User: The target is the bacterial UPF0235 protein Dtox_1088: MLDIRSVQNGVVFKVRVQPRASKDQVAGLWEDAVKIRLTAPPVEGEANRALCDFLAKHLGVTRAQVDLVTGQTGRNKLVRVSGITAESVLQRLGLYKN

The starting antibody Fv is: VH: QVQLVQSGAEVKKPGSSVKVSCKASGGSISTRELSWVRQAPGQGLEWMGWIFPIYGLINYAQKFQGRVIITADESSNTAYMELNSLKSEDTAVYYCAKGPARRTGGFYSLLPDPFDIWGQGTMVTVSS VL: DIVLTQTPLSLPVSLGDQASISCRSSQSLQFYYGIDYLHWYLQKPGQSPKLLIYKASNRASGVPDRFSGSGSGTDFTLKISRVEAEDLGVYFCSQTTIDPPYTFGAGTKLELK

Co-folded model of the target and the binder:
Amino acid sequence: MLDIRSVQNGVVFKVRVQPRASKDQVAGLWEDAVKIRLTAPPVEGEANRALCDFLAKHLGVTRAQVDLVTGQTGRNKLVRVSGITAESVLQRLGLYKN
Amino acid sequence: QVQLVQSGAEVKKPGSSVKVSCKASGGSISTRELSWVRQAPGQGLEWMGWIFPIYGLINYAQKFQGRVIITADESSNTAYMELNSLKSEDTAVYYCAKGPARRTGGFYSLLPDPFDIWGQGTMVTVSS
Amino acid sequence: DIVLTQTPLSLPVSLGDQASISCRSSQSLQFYYGIDYLHWYLQKPGQSPKLLIYKASNRASGVPDRFSGSGSGTDFTLKISRVEAEDLGVYFCSQTTIDPPYTFGAGTKLELK
């Protein structure tokens, strides 16, 4: 299950980044993280920016609503998204099931 | 074993503030969420908010938003709950409570846990 | 906010009786498949609450096997197969779904007849 939590005015959840992919995409659940494939190279500033851009677009929020809580230097990251519910994140990432 | 020891009972006047401390021993306060829960005399339990110090995450119950400040000092392994603009209705025993730390993939888990570790409680009496 | 309704609010018993306490939630507590974020606590007079059952049916460490939890979704039950004097006190159900606020039932006082 996704490691996810509602916080004041938003949601925090765990992401696993796969860089140098053929396209940007949600690749499902990997252990307790959502796997995100990115075309960006594994240069941390570029991958981190590409991740936040992808999530903002995919979740229908602005870039200002997306930030990294931790994991700036690795493939495993904690991401915060303001102004959205945990249920909406799960639905839009395709992880919500009965 | 992790233990939570709280500061002593306080008597306060309406309009003042109280700051209750909660010191952990046998484990770090920073690696799991810690909640504050209160219980008015003869009443049930009411959740006030939580802090997850290592990630800088905080969440307050809407009822207390703007009056409660929850903080942690990792160097002293102590959490604090400050309640401002006290009213007689704030007379209660205040508890800190937490679950155990869990790690996966280099991170502490975000998923909620029940409270298996409670402080002894701090009676705060608000009277004129 | 999720409302937890406990019944009964007072449960008089004799030692050795079986006791049963109900908790009903205003909405499902299953956020992830097969996991109900419903917990049970016992609070004895003058003490902090103590965790008995977590995630509907799991006994906490050191809790005797005469305590059992069951149910899913919105309806949950705590059972005590043989009440002992040390079991007297107030029982609370509680939910910790990923969406605050966390809420508690009003409590059930288990007391001698």
């Amino acid at each position: 299950m996704l490691d996810i939590r509602s916080v004041q005015n938003g949601v925090v959840f765990k992401v696993r980044v796969q860089p140098r992919a053929s396209k940007d995409q949600v690749a499902g659940l990997w252990e307790d993280a959502v796997k995100i494939r990115l075309t960006a190279p594994p240069v941390e500033g570029e991958a981190n920016r590409a991740l936040c851009d992808f999530l903002a677009k995919h979740l229908g929020v602005t870039r200002a609503q997306v930030d990294l809580v931790t994991g700036q230097t690795g493939r495993n990251k904690l991401v915060r998204v303001s102004g959205i519910t945990a249920e909406s994140v799960l639905q839009r990432l395709g992880l919500y099931k009965n | 074993q992790v233990q939570l020891v709280q500061s002593g009972a306080e008597v306060k006047k309406p309009g003042s503030s109280v700051k209750v401390s909660c010191k952990a021993s046998g484990g770090s306060i920073s690696t799991r969420e810690l909640s504050w829960v209160r219980q008015a005399p003869g009443q049930g339990l009411e959740w006030m908010g939580w802090i997850f110090p290592i990630y800088g995450l905080i969440n307050y119950a809407q009822k207390f938003q703007g009056r409660v400040i929850i903080t942690a000092d990792e160097s002293s392994n102590t959490a604090y709950m400050e309640l401002n603009s006290l009213k007689s209705e704030d007379t209660a025993v205040y508890y800190c409570a937490k679950g155990p730390a869990r790690r996966t993939g280099g991170f502490y888990s975000l998923l909620p846990d029940p409270f298996d570790i409670w402080g002894q409680g701090t009676m705060v009496t608000v009277s004129s | 906010d999720i409302v937890l309704t406990q019944t009964p609010l007072s449960l008089p018993v004799s030692l050795g009786d079986q006791a049963s306490i109900s908790c009903r939630s205003s909405q499902s507590l299953q956020f992830y498949y097969g996991i109900d974020y419903l917990h049970w606590y016992l609070q004895k007079p003058g003490q902090s609450p103590k965790l008995l059952i977590y995630k509907a049916s799991n006994r906490a460490s050191g809790v005797p096997d005469r305590f059992s939890g069951s149910g899913s979704g919105t309806d949950f039950t705590l059972k005590i197969s043989r009440v002992e004097a040390e079991d007297l006190g107030v029982y609370f159900c509680s939910q910790t779904t990923i969406d605050p606020p966390y809420t508690f039932g009003a409590g059930t006082k288990l007391e001698l007849k």

Advisor: All structures and outcomes here are predictions from a structural model, likely but unverified by measurement.

User: Numbering each chain sequentially, does heavy Y55V leave predicted affinity intact?

Advisor: No, it drops. In CDR-H2, Tyr55 lies against target Val69, Thr70 and Leu78, while valine reaches only Leu78. The short side chain probably covers too little of this strand surface. The starting design remains the reference.

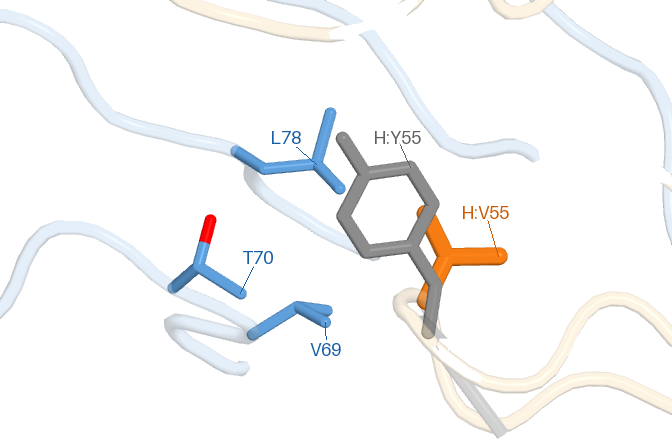
Heavy Y55V beside target Val69, Thr70 and Leu78, with the old side chain gray, the new orange and the target blue. These views use one predicted model apiece and draw its polar contacts as dashes; a bond that most other predictions lack is treated as absent in the text.

User: True or false: with light D99N, predicted binding falls below the reference.

Advisor: False; it is about as good. This CDR-L3 residue hydrogen-bonds to target Ser6 as either aspartate or asparagine, so the charge seems dispensable. The reference stays.

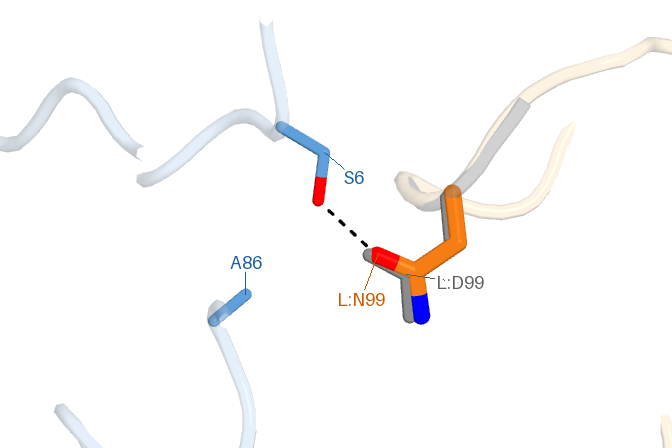
Light D99N with target Ser6 and Ala86.

User: Up, down or flat: how do heavy F107T and L111D together affect predicted binding?

Advisor: Flat, so neither is kept. In CDR-H3, Phe107 rests against target Lys14, Thr70, Asn76, Lys77 and Leu78; threonine instead hydrogen-bonds to Lys14. Asp111 loses leucine's packing on target Met1 and Asp3 but keeps the backbone bond to Asp3. New polar contacts may offset the lost packing.

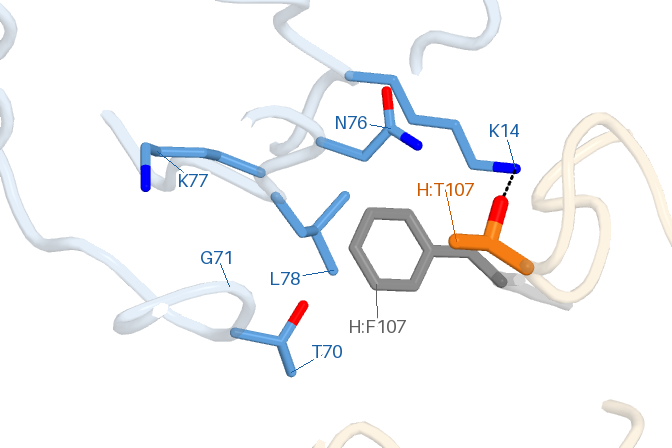
Heavy F107T with target Lys14, Thr70, Asn76, Lys77 and Leu78.

User: Weaker or stronger: the binder with heavy Y55F?

Advisor: Neither, in the prediction. Phenylalanine loses target Val69 but still covers Thr70 and Leu78. Given valine's result, the ring appears to matter more than the hydroxyl. Tyrosine stays.

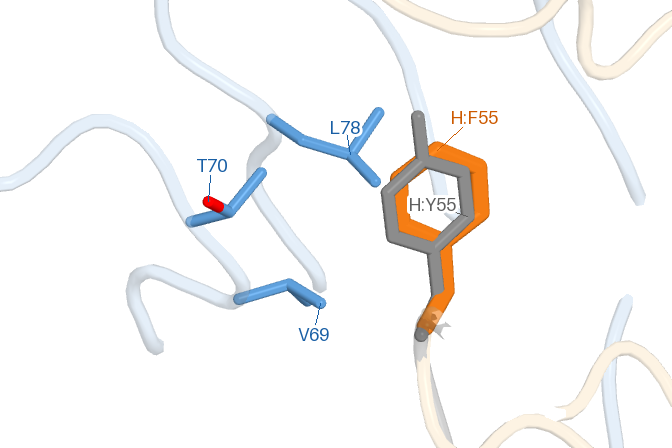
Heavy Y55F with target Val69, Thr70 and Leu78.

User: How would heavy L110A change engagement with the target?

Advisor: It weakens predicted engagement and is dropped. Alanine preserves this CDR-H3 position's backbone hydrogen bonds to target Asp3 and Arg5, but loses leucine's packing against Asp3, Ile4 and Val12. That largely nonpolar patch seems to need a bigger side chain.

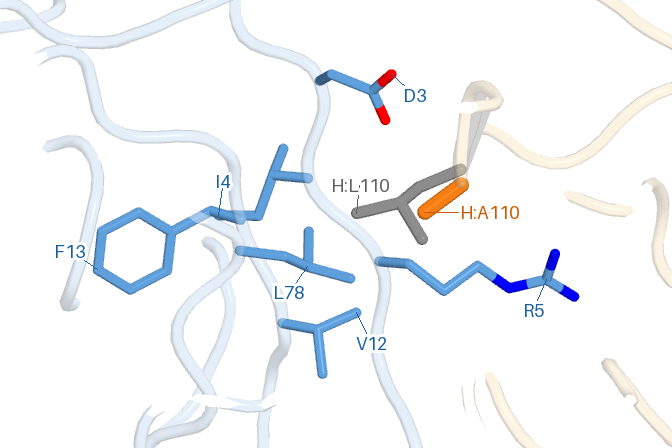
Heavy L110A with target Asp3, Ile4, Arg5 and Val12.

User: Does heavy G106E preserve predicted affinity?

Advisor: It actually increases it, making this the new reference. Gly106 in CDR-H3 has no steady target contact, whereas glutamate lies against target Asn76. Heavy Thr104 also gains a hydrogen bond to target Asp32, and heavy Leu110 reaches target Leu78. A negative charge may suit a surface bearing Lys14 and Lys77, though no salt bridge appears.

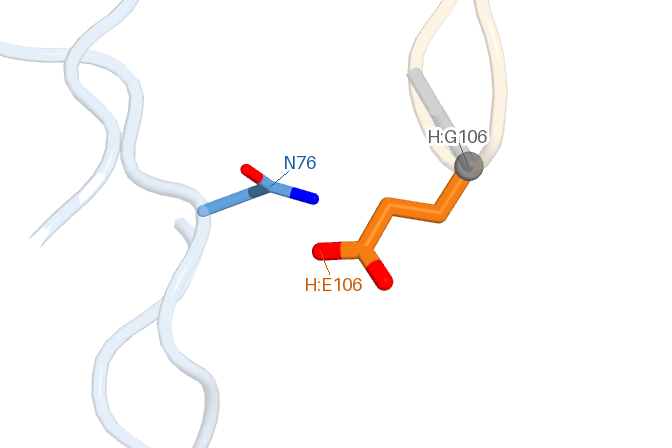
Heavy G106E with target Asn76.

User: True or false: with heavy D113V, modelled binding is poorer than the reference's.

Advisor: False; it is much the same. Neither residue at this CDR-H3 position steadily touches the target. Heavy Arg32 no longer sits near the like-charged target Arg5, without evident benefit. The reference holds.

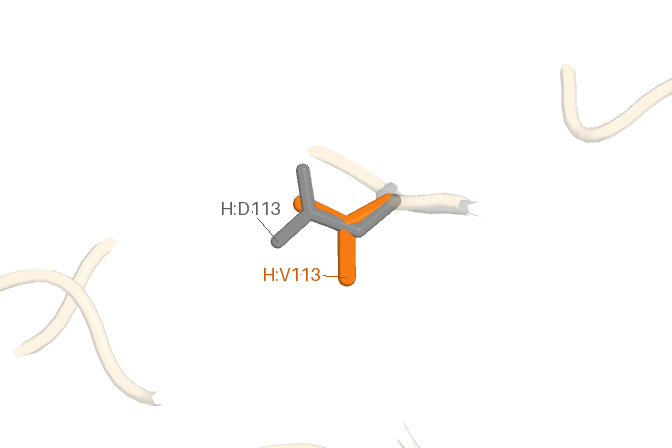
Heavy D113V, with no target residue close enough to draw.

User: Up, down or flat for light I35V with light Y37F?

Advisor: Predicted binding is flat, and neither is adopted. In CDR-L1, valine touches target Met1 as isoleucine does, and phenylalanine loses only tyrosine's glancing contact with Met1. Both trims apparently spare the useful packing.

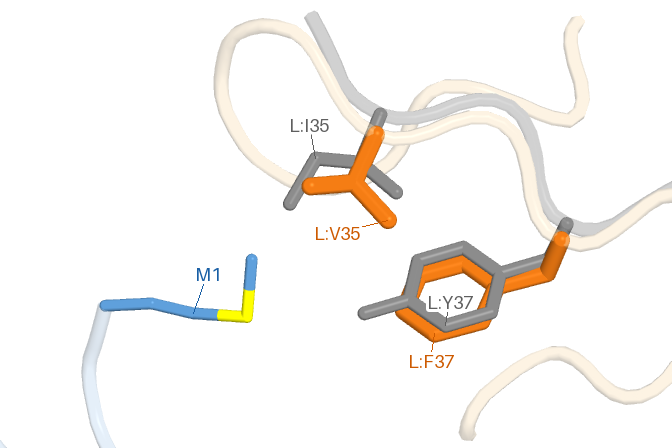
Light I35V and Y37F with target Met1.

User: Weaker or stronger: heavy I54L combined with heavy D113V?

Advisor: Stronger, by prediction, and both join the reference. Neither position makes steady target contact, before or after. Elsewhere, heavy Glu33 gains packing on target Arg5, and light Ile98 on target Ala86. Since D113V alone is neutral, I54L in CDR-H2 seems responsible, by itself or through the pairing, and presumably indirectly.

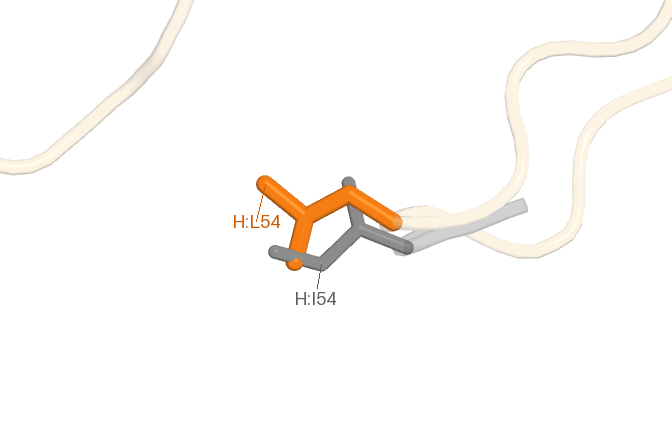
Heavy I54L, with no target residue near enough to show.

User: How would heavy E106Y affect engagement?

Advisor: The model has it weakening, so glutamate stays. Tyrosine also lies against target Asn76, suggesting that this contact alone is not enough. Glutamate's charge or slimmer shape may be what suits the site.

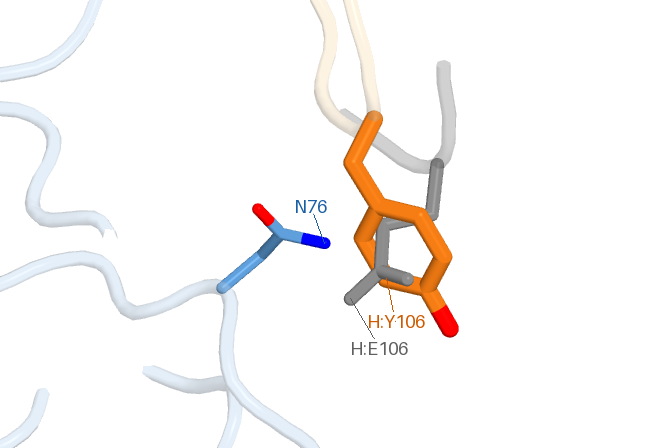
Heavy E106Y with target Asn76.

User: Does light Q30Y leave computed affinity intact?

Advisor: Yes, it is about level. Gln30 in CDR-L1 has no steady target contact, while tyrosine hydrogen-bonds to target Lys97. A bond to the probably mobile tail may be worth little. The reference is unchanged.

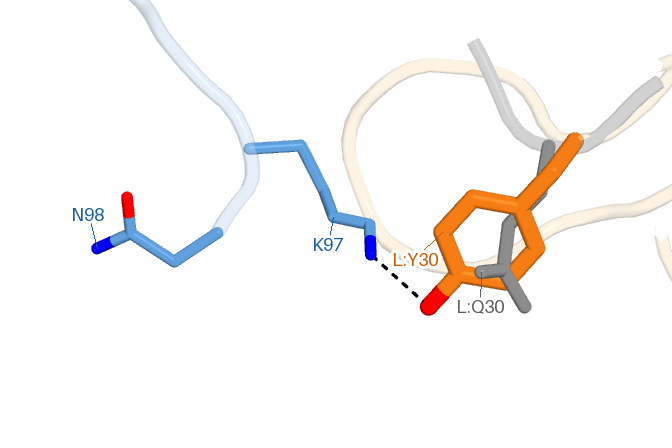
Light Q30Y with target Lys97 and Asn98.

User: True or false: heavy Y55G with light F31Y is predicted to bind less well than the reference.

Advisor: True, far less well, and both are discarded. Glycine gives up the ring's packing on target Thr70 and Leu78, only grazing Val69 and Arg80. In CDR-L1, Tyr31 brushes target Glu87, where phenylalanine has no steady contact. Losing the heavy-chain ring is the likelier cause, though this round cannot separate the two.

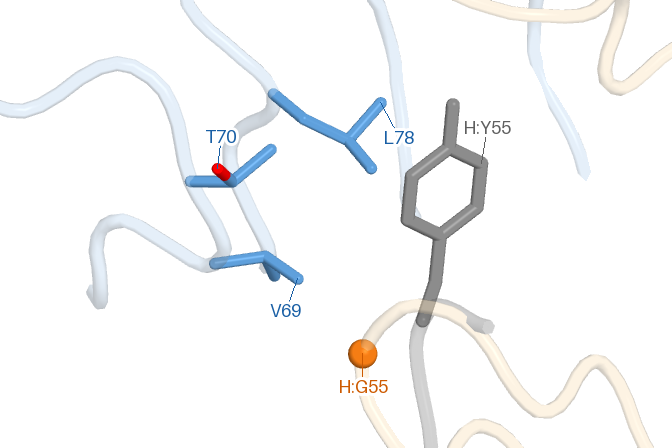
Heavy Y55G with target Val69, Thr70 and Leu78.

User: Up, down or flat for heavy L110N?

Advisor: Sharply down in the prediction, so leucine stays. Leucine nestles against target Asp3, Ile4, Val12 and Leu78. With asparagine, the model cannot place the binder reliably, so its contacts are unknown. A polar amide probably fits this greasy patch poorly.

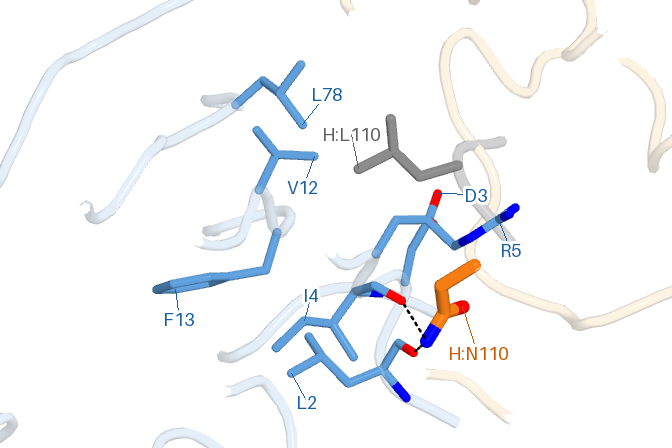
Heavy L110N with target Asp3, Ile4, Val12 and Leu78.

User: Weaker or stronger: heavy Y55Q plus heavy F107G?

Advisor: Predicted to be much weaker, and neither is kept. Gln55 retains target Leu78 but loses Thr70. Gly107 merely skims target Lys14, giving up phenylalanine's broad contact. Both rings border Thr70 and Leu78, so removing them together plausibly exposes that surface, but their individual shares are unclear.

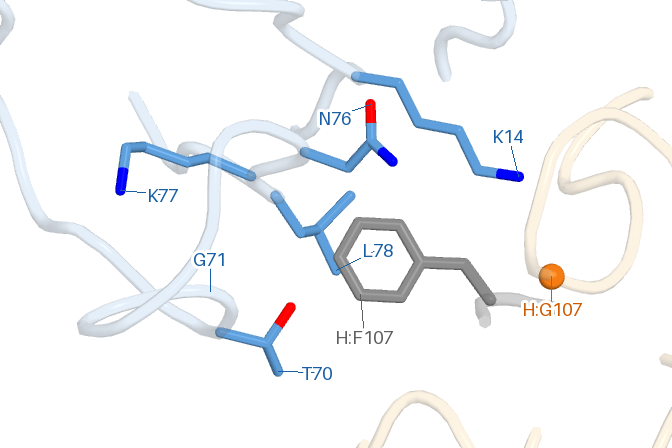
Heavy F107G with target Lys14, Thr70, Asn76, Lys77 and Leu78.

User: How would heavy L57A alter engagement?

Advisor: It weakens modelled engagement, leaving the reference in place. Leu57 in CDR-H2 covers target Val7 and Val12; alanine scarcely reaches Val7 and Arg80. Heavy Trp50 also loses Val7. New backbone bonds from heavy Tyr55 and Gly56 to target Arg80 apparently cannot replace the hydrophobic packing.

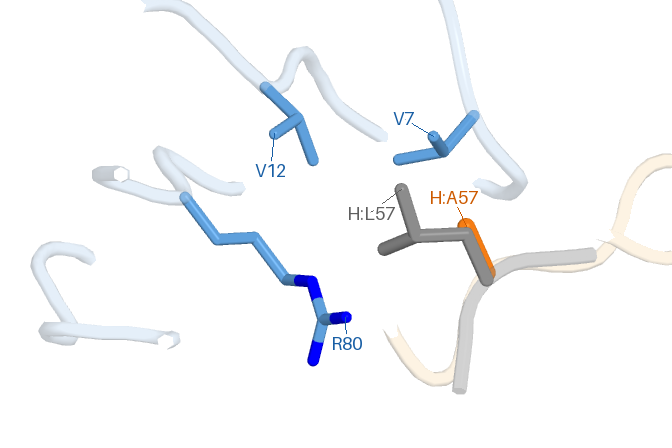
Heavy L57A with target Val7, Val12 and Arg80.

User: Does light Y102L leave predicted affinity intact?

Advisor: Affinity actually rises in the prediction, and this becomes the reference. Tyr102 in CDR-L3 hydrogen-bonds to target Arg5, whereas leucine has no steady target contact. Heavy Arg32 also returns near the like-charged target Arg5. These contacts do not explain the gain.

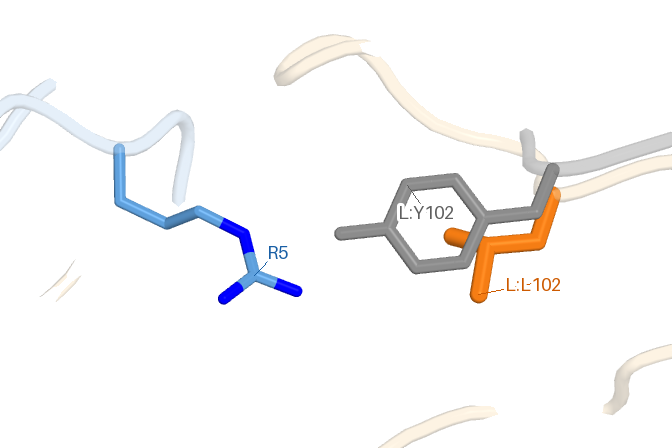
Light Y102L with target Arg5.

User: Which design is best overall, and what does this target want?

Advisor: The best carries heavy I54L, G106E and D113V with light Y102L. It is predicted to bind far better than the start, with a confidently modelled interface: VH: QVQLVQSGAEVKKPGSSVKVSCKASGGSISTRELSWVRQAPGQGLEWMGWIFPLYGLINYAQKFQGRVIITADESSNTAYMELNSLKSEDTAVYYCAKGPARRTGEFYSLLPVPFDIWGQGTMVTVSS VL: DIVLTQTPLSLPVSLGDQASISCRSSQSLQFYYGIDYLHWYLQKPGQSPKLLIYKASNRASGVPDRFSGSGSGTDFTLKISRVEAEDLGVYFCSQTTIDPPLTFGAGTKLELK

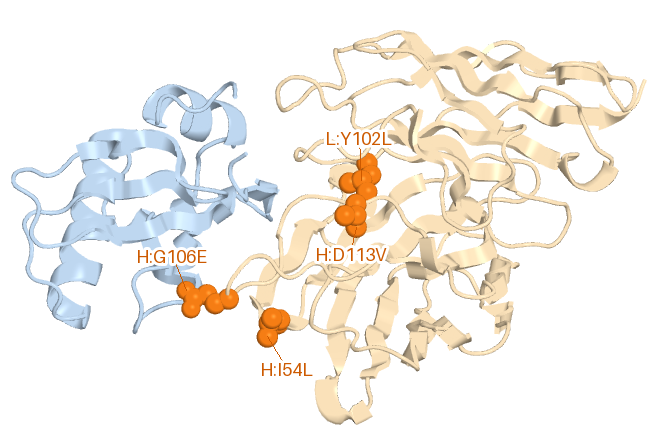
The final complex, with the target pale blue, the binder pale orange and the changed side chains as orange spheres.

The predictions favor hydrophobic cover of the target's strands: an aromatic ring at heavy 55 over Thr70 and Leu78, leucine at heavy 57 over Val7 and Val12, and leucine at heavy 110 against Ile4 and Val12. Heavy Phe107 also packs broadly, although threonine is tolerated there alongside heavy L111D.

Around these anchors, the best model retains the salt bridge from heavy Glu33 to target Arg5 and hydrogen bonds to target Asp3, Ser6 and Gln8. The predictions prefer glutamate to glycine or tyrosine at heavy 106, and leucine at light 102 and, alongside heavy Val113, at heavy 54. Light 30, 35, 37 and 99 accept the changes tried.

They argue against shrinking heavy 55, 57 or 110, putting a polar amide at heavy 110, or removing the rings at heavy 55 and 107 together.